Designing a minibinder against ribosomal protein uS8

The surface covered by this binder is a patchwork of loops, strands and a helix end, with acidic side chains alongside exposed hydrophobic ones. It belongs to small ribosomal subunit protein uS8 from Planctomycetota, and the binder is a helical protein of 73 residues. All structures and outcomes here are computed, so they are plausible estimates rather than measurements.

Target: MLTRIRNAIERRKATVDVLGSNTCRGILGVMRAEGYVQGYDEIDDGRQGLIRVHLKYGPDGEQVITHLRRESKPSRRVYRKTSDIAPVLGGLGVGIYTTPQGILSDRQARRLNVGGELLCTIW

Starting design: NPEIDEAITQAALKEAKKVYNKALEVRRQLKKSGGEELTMKDIYSIVYNFLLRNAPKYADRAFTYFKKWVKSQ

The predicted pose of the binder on its target:
């Protein structure tokens, strides 16, 4: 998912289609709430489904997302308890966590006092 | 009312300048600690995203003013 979105932004596409999964929906929900994407649509393709992501750009074609990095990997998982959830770029970016309360931003996870696995960082 | 729209745009620009200065401070701290390099492209994106979140109707105009202000520094 993240690589498809990153490549689409570099090519200045208006949309990008990604495979439907609950993790993808959770990440996109945080991205929409934080303003990194315009939105996304569910597309029933008769299989697992697709998600069409609507990308944002500035008035002169500026990228809204300039950093989109996977943090936790099968080879090295990144878990953080609540006290270890630090703001991304002093609060200028966002970290996305999977937690027992769902997929949350770093701010939401701190507010709810839950820890989790750090999936990615965005700015 | 064009006067109100301009006043809101100028208020948004003022807040955008504060976000810009914060982003520059974060860049300095990252450089000192040997962390990730925060580019000017990153900083412009951060400022524009702030404007979209906080003043969506005025974001494009305020961002245009912001870019001109940066070049005049």
């Amino acid at each position: 998912m993240l690589t498809r979105i990153r490549n689409a932004i570099e090519r200045r596409k208006a949309t990008v289609d990604v495979l439907g999964s609950n993790t993808c929906r959770g990440i996109l929900g945080v991205m929409r709430a934080e303003g990194y994407v315009q939105g996304y649509d569910e597309i029933d393709d008769g299989r697992q489904g697709l998600i069409r992501v609507h990308l944002k750009y500035g008035p002169d074609g500026e990228q809204v997302i300039t950093h989109l990095r996977r943090e936790s990997k099968p080879s090295r998982r990144v878990y953080r308890k609540t006290s270890d959830i630090a703001p991304v770029l002093g609060g200028l970016g966002v970290g996305i966590y999977t937690t027992p309360q769902g997929i949350l931003s770093d701010r939401q996870a701190r507010r709810l006092n839950v820890g989790g696995e750090l999936l990615c960082t965005i700015w | 009312n064009p006067e109100i729209d301009e006043a809101i745009t100028q208020a948004a620009l003022k807040e955008a300048k504060k976000v810009y200065n914060k982003a520059l401070e974060v860049r300095r701290q990252l450089k000192k600690s040997g962390g990730e390099e925060l580019t000017m492209k990153d900083i412009y994106s951060i400022v524009y995203n702030f404007l979209l979140r906080n003043a969506p109707k005025y974001a494009d105009r305020a961002f245009t003013y912001f870019k001109k202000w940066v070049k005049s520094q």

Each mutant is built on the current lead, initially the starting design, and compared with it. Residues belong to the binder unless marked as the target's.

1. Problem: What do A23K in helix 1 and K41F in helix 2 do? Solution: Computed binding goes down sharply, and the mutant cannot be placed reliably. A23 only grazes target L92, while K41 hydrogen-bonds to target Q63 and rests on target T66. Crowding a charge against leucine or losing that bond could be responsible.

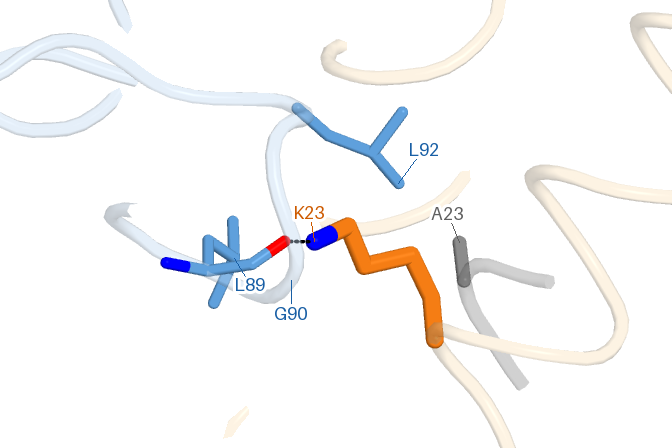
A23K near target L89, G90 and L92, with the old side chain gray, the new one orange and target residues blue. Each close-up shows one of several predicted models, with close polar atoms joined by dashes; the description keeps to bonds found in a majority of the models.

2. Problem: How do D60F and F63Y in helix 3 fare? Solution: The mutant underperforms in silico. Both positions still touch target P59, and Y63 adds a hydrogen bond to target E62, so the contacts do not explain the decline.

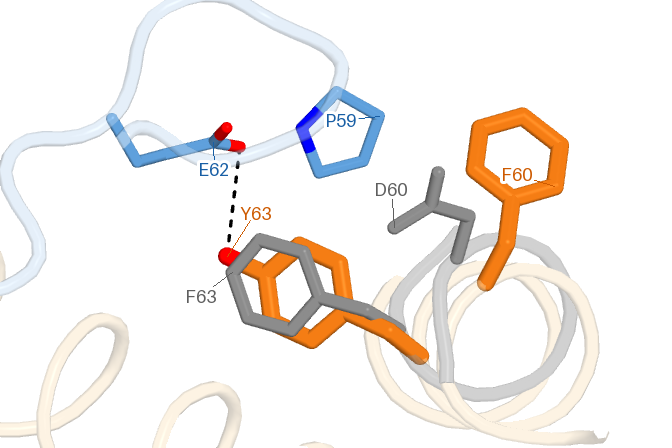
D60F and F63Y beside target P59 and E62.

3. Problem: What follows from L52V in helix 2? Solution: It is predicted to be harmless, and the current lead stays. Valine reaches target K56 as leucine does, suggesting that the shorter chain suffices.

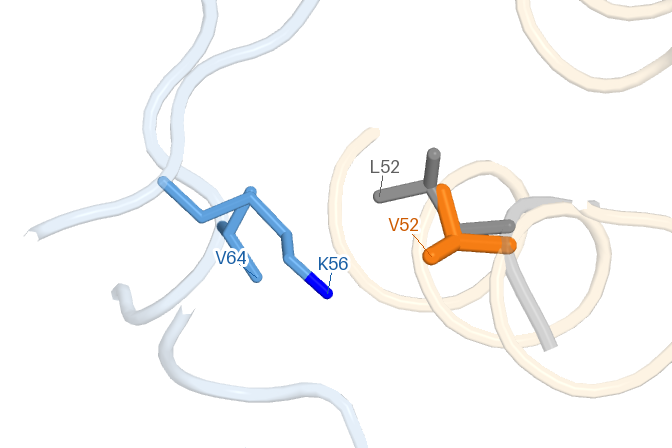
L52V with target K56 and V64.

4. Problem: What happens with I46R and R53Q, both in helix 2? Solution: This is a poorer predicted binder. R46 keeps isoleucine's contact with target L92 and adds hydrogen bonds to target Y36 and nearby backbone, while Q53 gives up the salt bridge to target E34. The new bonds may not repay burying a charge and losing an ion pair.

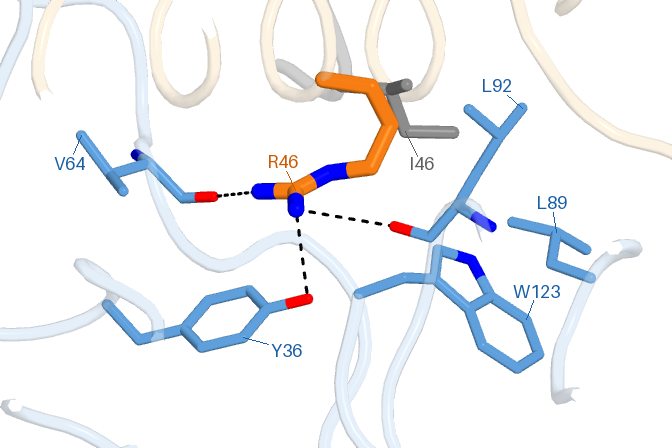
I46R among target Y36, V64, L89, L92 and W123.

5. Problem: How does K22R in helix 1 combine with S45G in helix 2? Solution: The mutant outperforms the starting design in silico and becomes the current lead. R22 stays against target L92, though without lysine's bond to the target G90 backbone in this model. Glycine drops serine's hydrogen bonds to the backbone of target Q63 and V64, and N49 now reaches that valine. Removing the side chain may let the helix settle closer, but neither mutation is tested alone.

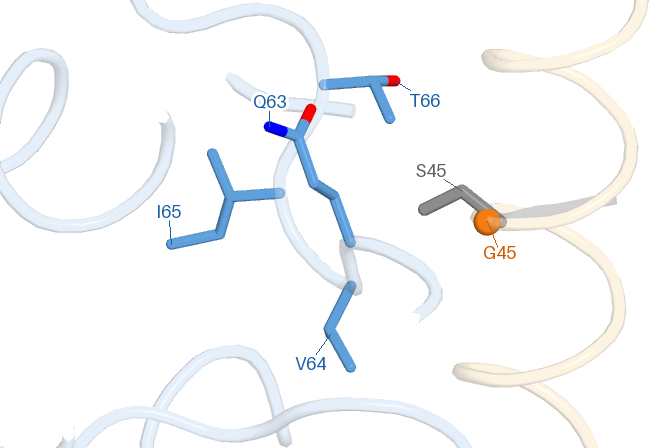
S45G opposite target Q63, V64, I65 and T66.

6. Problem: What is the effect of F63S and K67E in helix 3? Solution: They are predicted to destabilize the complex greatly. Serine loses most of the ring's packing against target P59 and E62. K67 forms salt bridges with target D60 and E62, which probably repel the new glutamate. Y48 also loses its hold on that target loop.

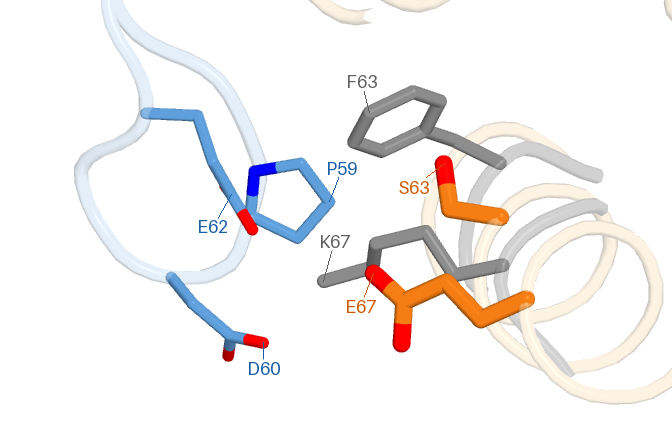
F63S and K67E with target P59, D60 and E62.

7. Problem: What about R53E in helix 2 with F63N in helix 3? Solution: The mutant underperforms badly in silico, with no trustworthy bound arrangement. Likely causes are an acid replacing the salt-bridge partner of target E34 and a small amide replacing the ring on target P59.

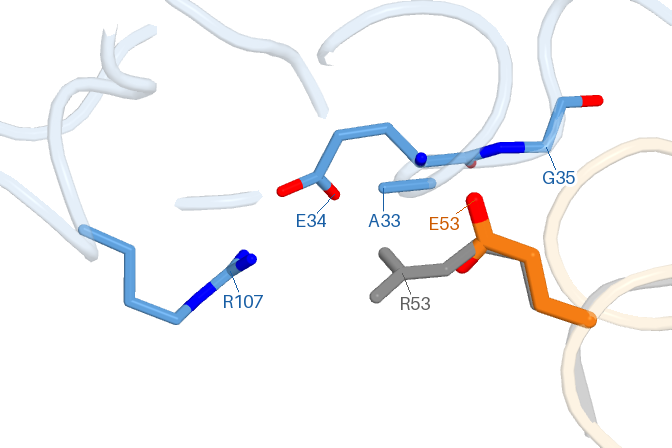
R53E, overlaid on the earlier design's pose, near target A33, E34, G35 and R107.

8. Problem: What does L38W do in the loop between helices 1 and 2? Solution: It is predicted to be very harmful. Leucine lies against target W123, whereas the mutant's placement is uncertain. The indole may be too large for this spot.

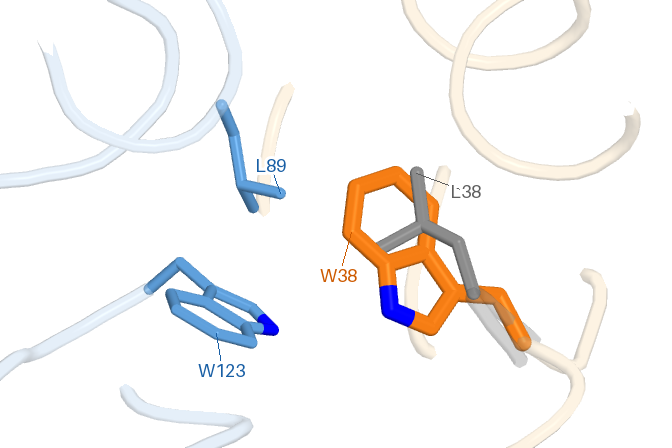
L38W beside target L89 and W123.

9. Problem: How does N49T in helix 2 compare? Solution: Computed binding goes up, and N49T joins the current lead. Threonine keeps asparagine's contacts with target Y36 and V64 and adds a hydrogen bond to that valine's backbone. Neighboring Y48 and L52 gain packing too, suggesting a better-seated helix.

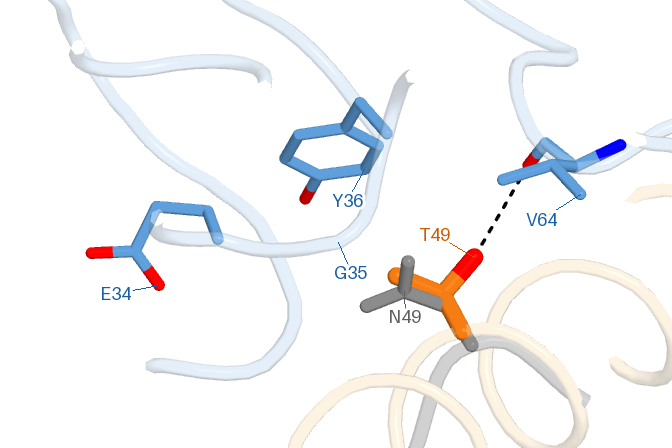
N49T with target E34, G35, Y36 and V64.

10. Problem: What comes of the adjacent helix 2 mutations Y48L and T49H? Solution: The result is a better predicted binder, and both are carried forward. Tyrosine spans target K56 to P59 and V64, while leucine sits on target G58, E62 and V64. H49 moves the backbone hydrogen bond from target V64 to target E34 and additionally covers target G35. Salt bridges also form from E36 to target R69 and from K41 to target E10, so the pair may improve the overall fit.

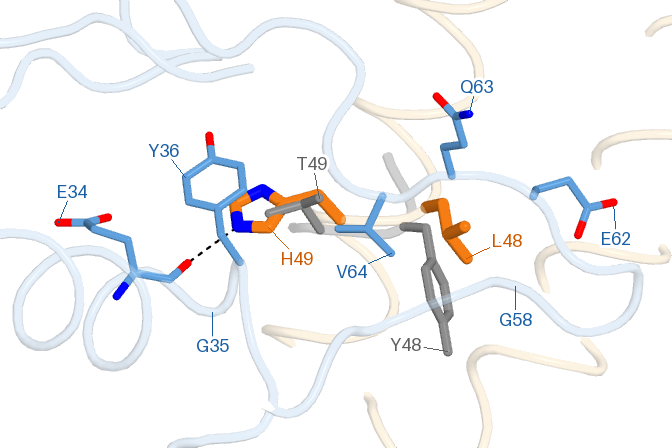
Y48L and T49H among target E34, G35, Y36, G58, E62 and V64.

11. Problem: What do R22K in helix 1 and E36D in the following loop change? Solution: Computed binding holds level, and neither is kept. Either base touches target L92 and bonds to the target G90 backbone. Either acid pairs with target R69, though aspartate loses contact with target W123, apparently at little cost.

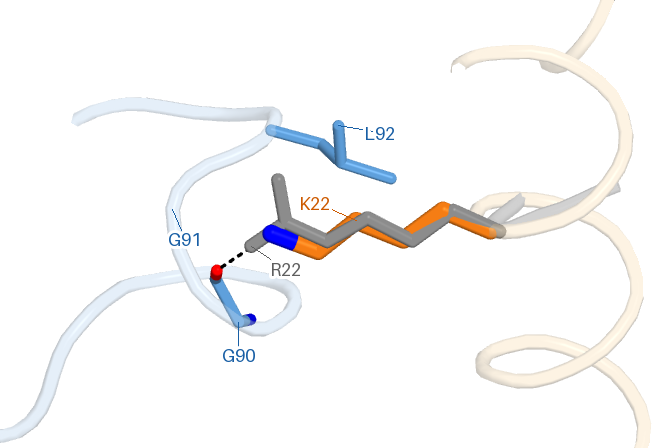
R22K near target G90, G91 and L92.

12. Problem: How do R22P in helix 1 and L48V in helix 2 perform? Solution: They are predicted to be harmful. Proline loses the bond to target G90, scarcely reaches target L92 and may distort its helix. Valine retains target V64 but falls short of target G58 and E62. Either change could account for the loss.

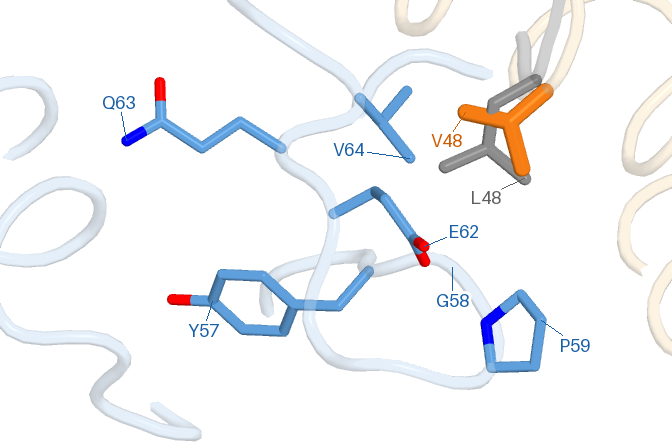
L48V facing target G58, P59, E62 and V64.

13. Problem: What does the charge reversal D60K in helix 3 bring? Solution: It is neutral in silico and is not adopted. Both side chains lean on target P59, a contact that seems indifferent to the sign of the charge.

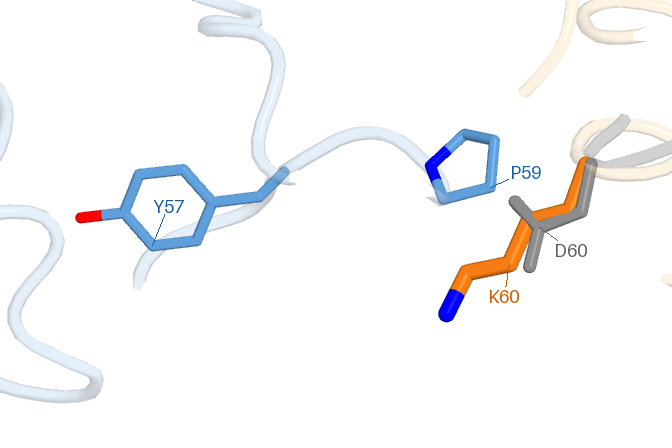
D60K beside target Y57 and P59.

14. Problem: How does helix 2 respond to D42A and R53L? Solution: Predicted binding is about the same, so the current lead stands. Alanine gives up hydrogen bonds to target T66 and W123, and leucine touches target E34 without arginine's salt bridge. These polar links may add little, or a new contact between L52 and target K56 may compensate.

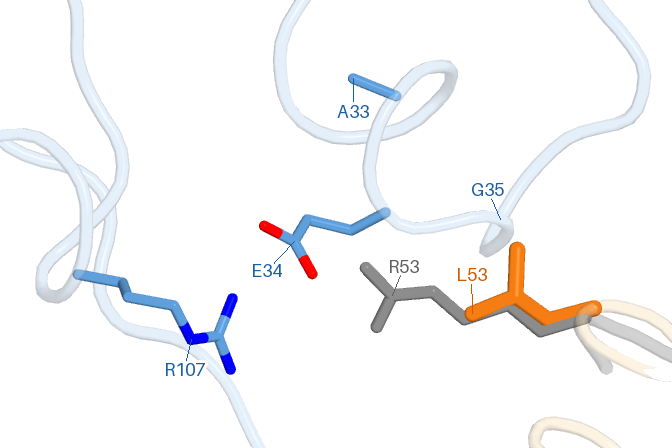
R53L with target A33, E34, G35 and R107.

15. Problem: And D42H alone, in the same helix? Solution: The mutant ties with the current lead in silico and is set aside. Histidine rests against target T66 and W123 without aspartate's hydrogen bonds, suggesting that they are dispensable.

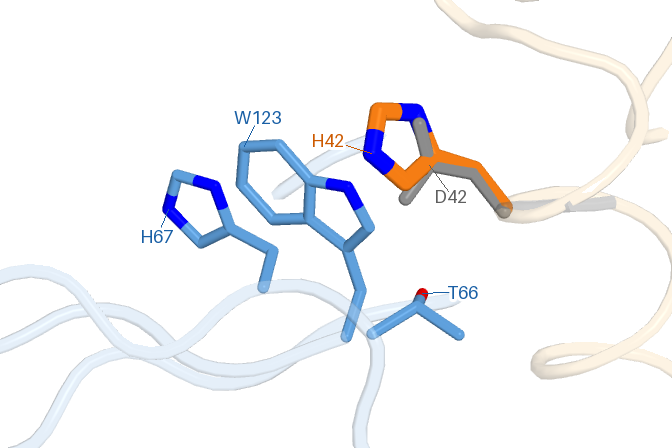
D42H near target T66, H67 and W123.

16. Problem: What results from L48K and R53F in helix 2? Solution: This is a far poorer predicted binder. K48 keeps target G58 and V64 but loses target E62 despite their opposite charges. F53 lies on target E34 and G35 with no salt bridge, and K41 parts from target E10. Since leucine is tolerated at 53, lysine in a hydrophobic spot is a plausible cause, although the bulky ring could contribute.

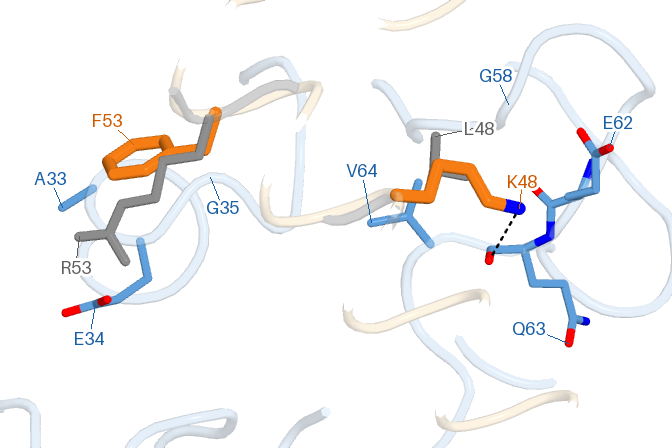
L48K and R53F among target E34, G35, G58, E62 and V64.

17. Problem: Where do V26I in helix 1 and D42M in helix 2 leave the design? Solution: They are predicted to be harmless but are not retained. Isoleucine extends valine's contact with target L89 to target L92, and methionine covers target T66 and W123 without hydrogen bonds. Packing lost by R22 and L38 may offset any gain.

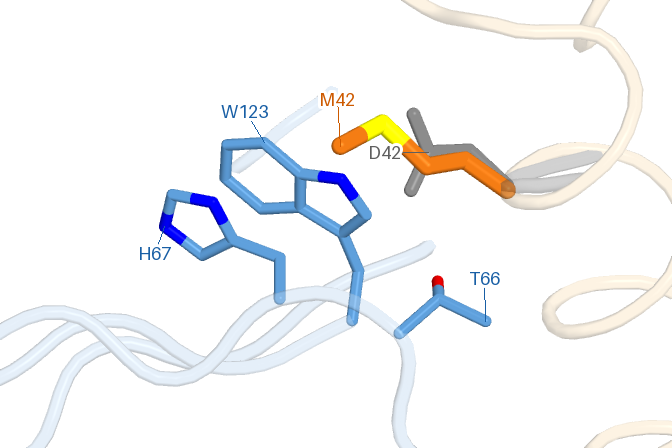
D42M with target T66, H67 and W123.

18. Problem: What happens when R22M in helix 1 accompanies G45T in helix 2? Solution: Computed binding goes down steeply. Methionine keeps target L92 but loses the bond to target G90. Where glycine makes only light contact, threonine presses on target V64 to T66 and bonds to the target Q63 backbone. Nearby K41 and D42 lose contacts, so the added bulk may wedge the helix away.

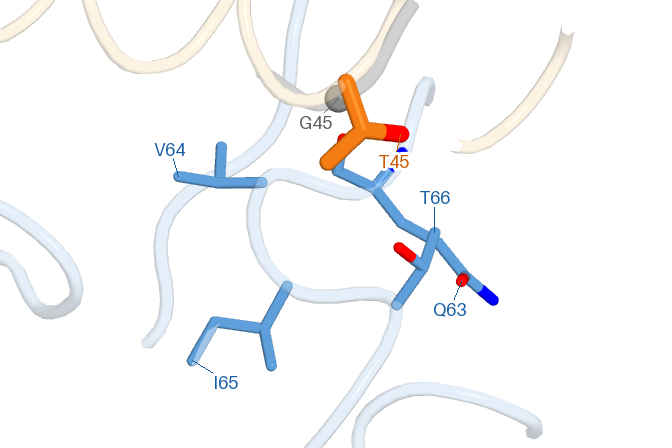
G45T opposite target Q63, V64, I65 and T66.

19. Problem: How do L48H in helix 2 and K67V in helix 3 turn out? Solution: The pair is predicted to destabilize the complex severely. Of leucine's partners, histidine keeps only target G58. Valine forfeits the salt bridges to target D60 and E62, and F63 leaves target P59. Both mutations probably loosen the grip on this loop.

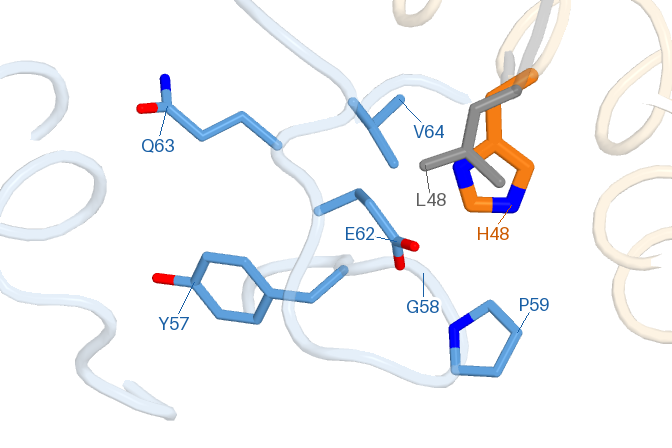
L48H facing target G58, P59, E62 and V64.

The best design overall is mutant 10, which differs from the start by K22R, S45G, Y48L and N49H. It is a far better predicted binder than the start, with a confidently modelled interface.

Final design: NPEIDEAITQAALKEAKKVYNRALEVRRQLKKSGGEELTMKDIYGIVLHFLLRNAPKYADRAFTYFKKWVKSQ

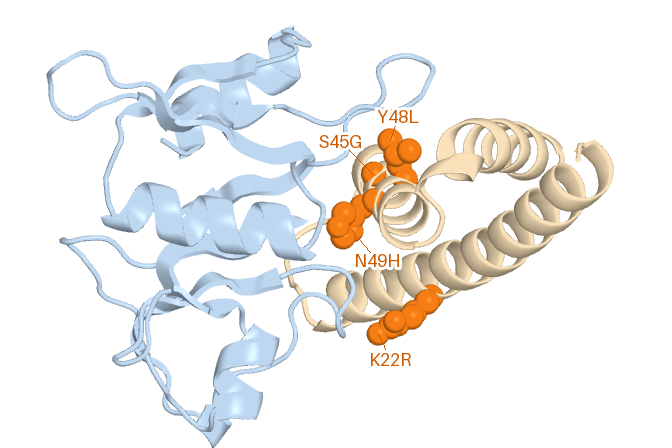
The final complex, with the target pale blue, the binder pale orange and side chains that differ from the start as orange spheres.

The predictions favor a closely seated helix 2, with glycine at 45 opposite target Q63 to T66, leucine at 48 on target V64, and histidine at 49 against target E34 to Y36. Beside it, they favor the aliphatic I46 and L38 at the patch formed by target L89, L92 and W123, and arginine or lysine at 22 near the target G90 backbone. On helix 3, they favor phenylalanine at 63 over target P59 and a positive charge at 67 facing target D60 and E62. Most of these preferences are inferred from paired mutations.

Positions 42 and 52 look more forgiving, as does the charge at 60, and 53 accepts leucine as well as arginine. The predictions disfavor added bulk at 38 or 45, charge at 46 or 48, proline at 22, small polar residues at 63, and acids at 53 or 67, where they would face the target's own.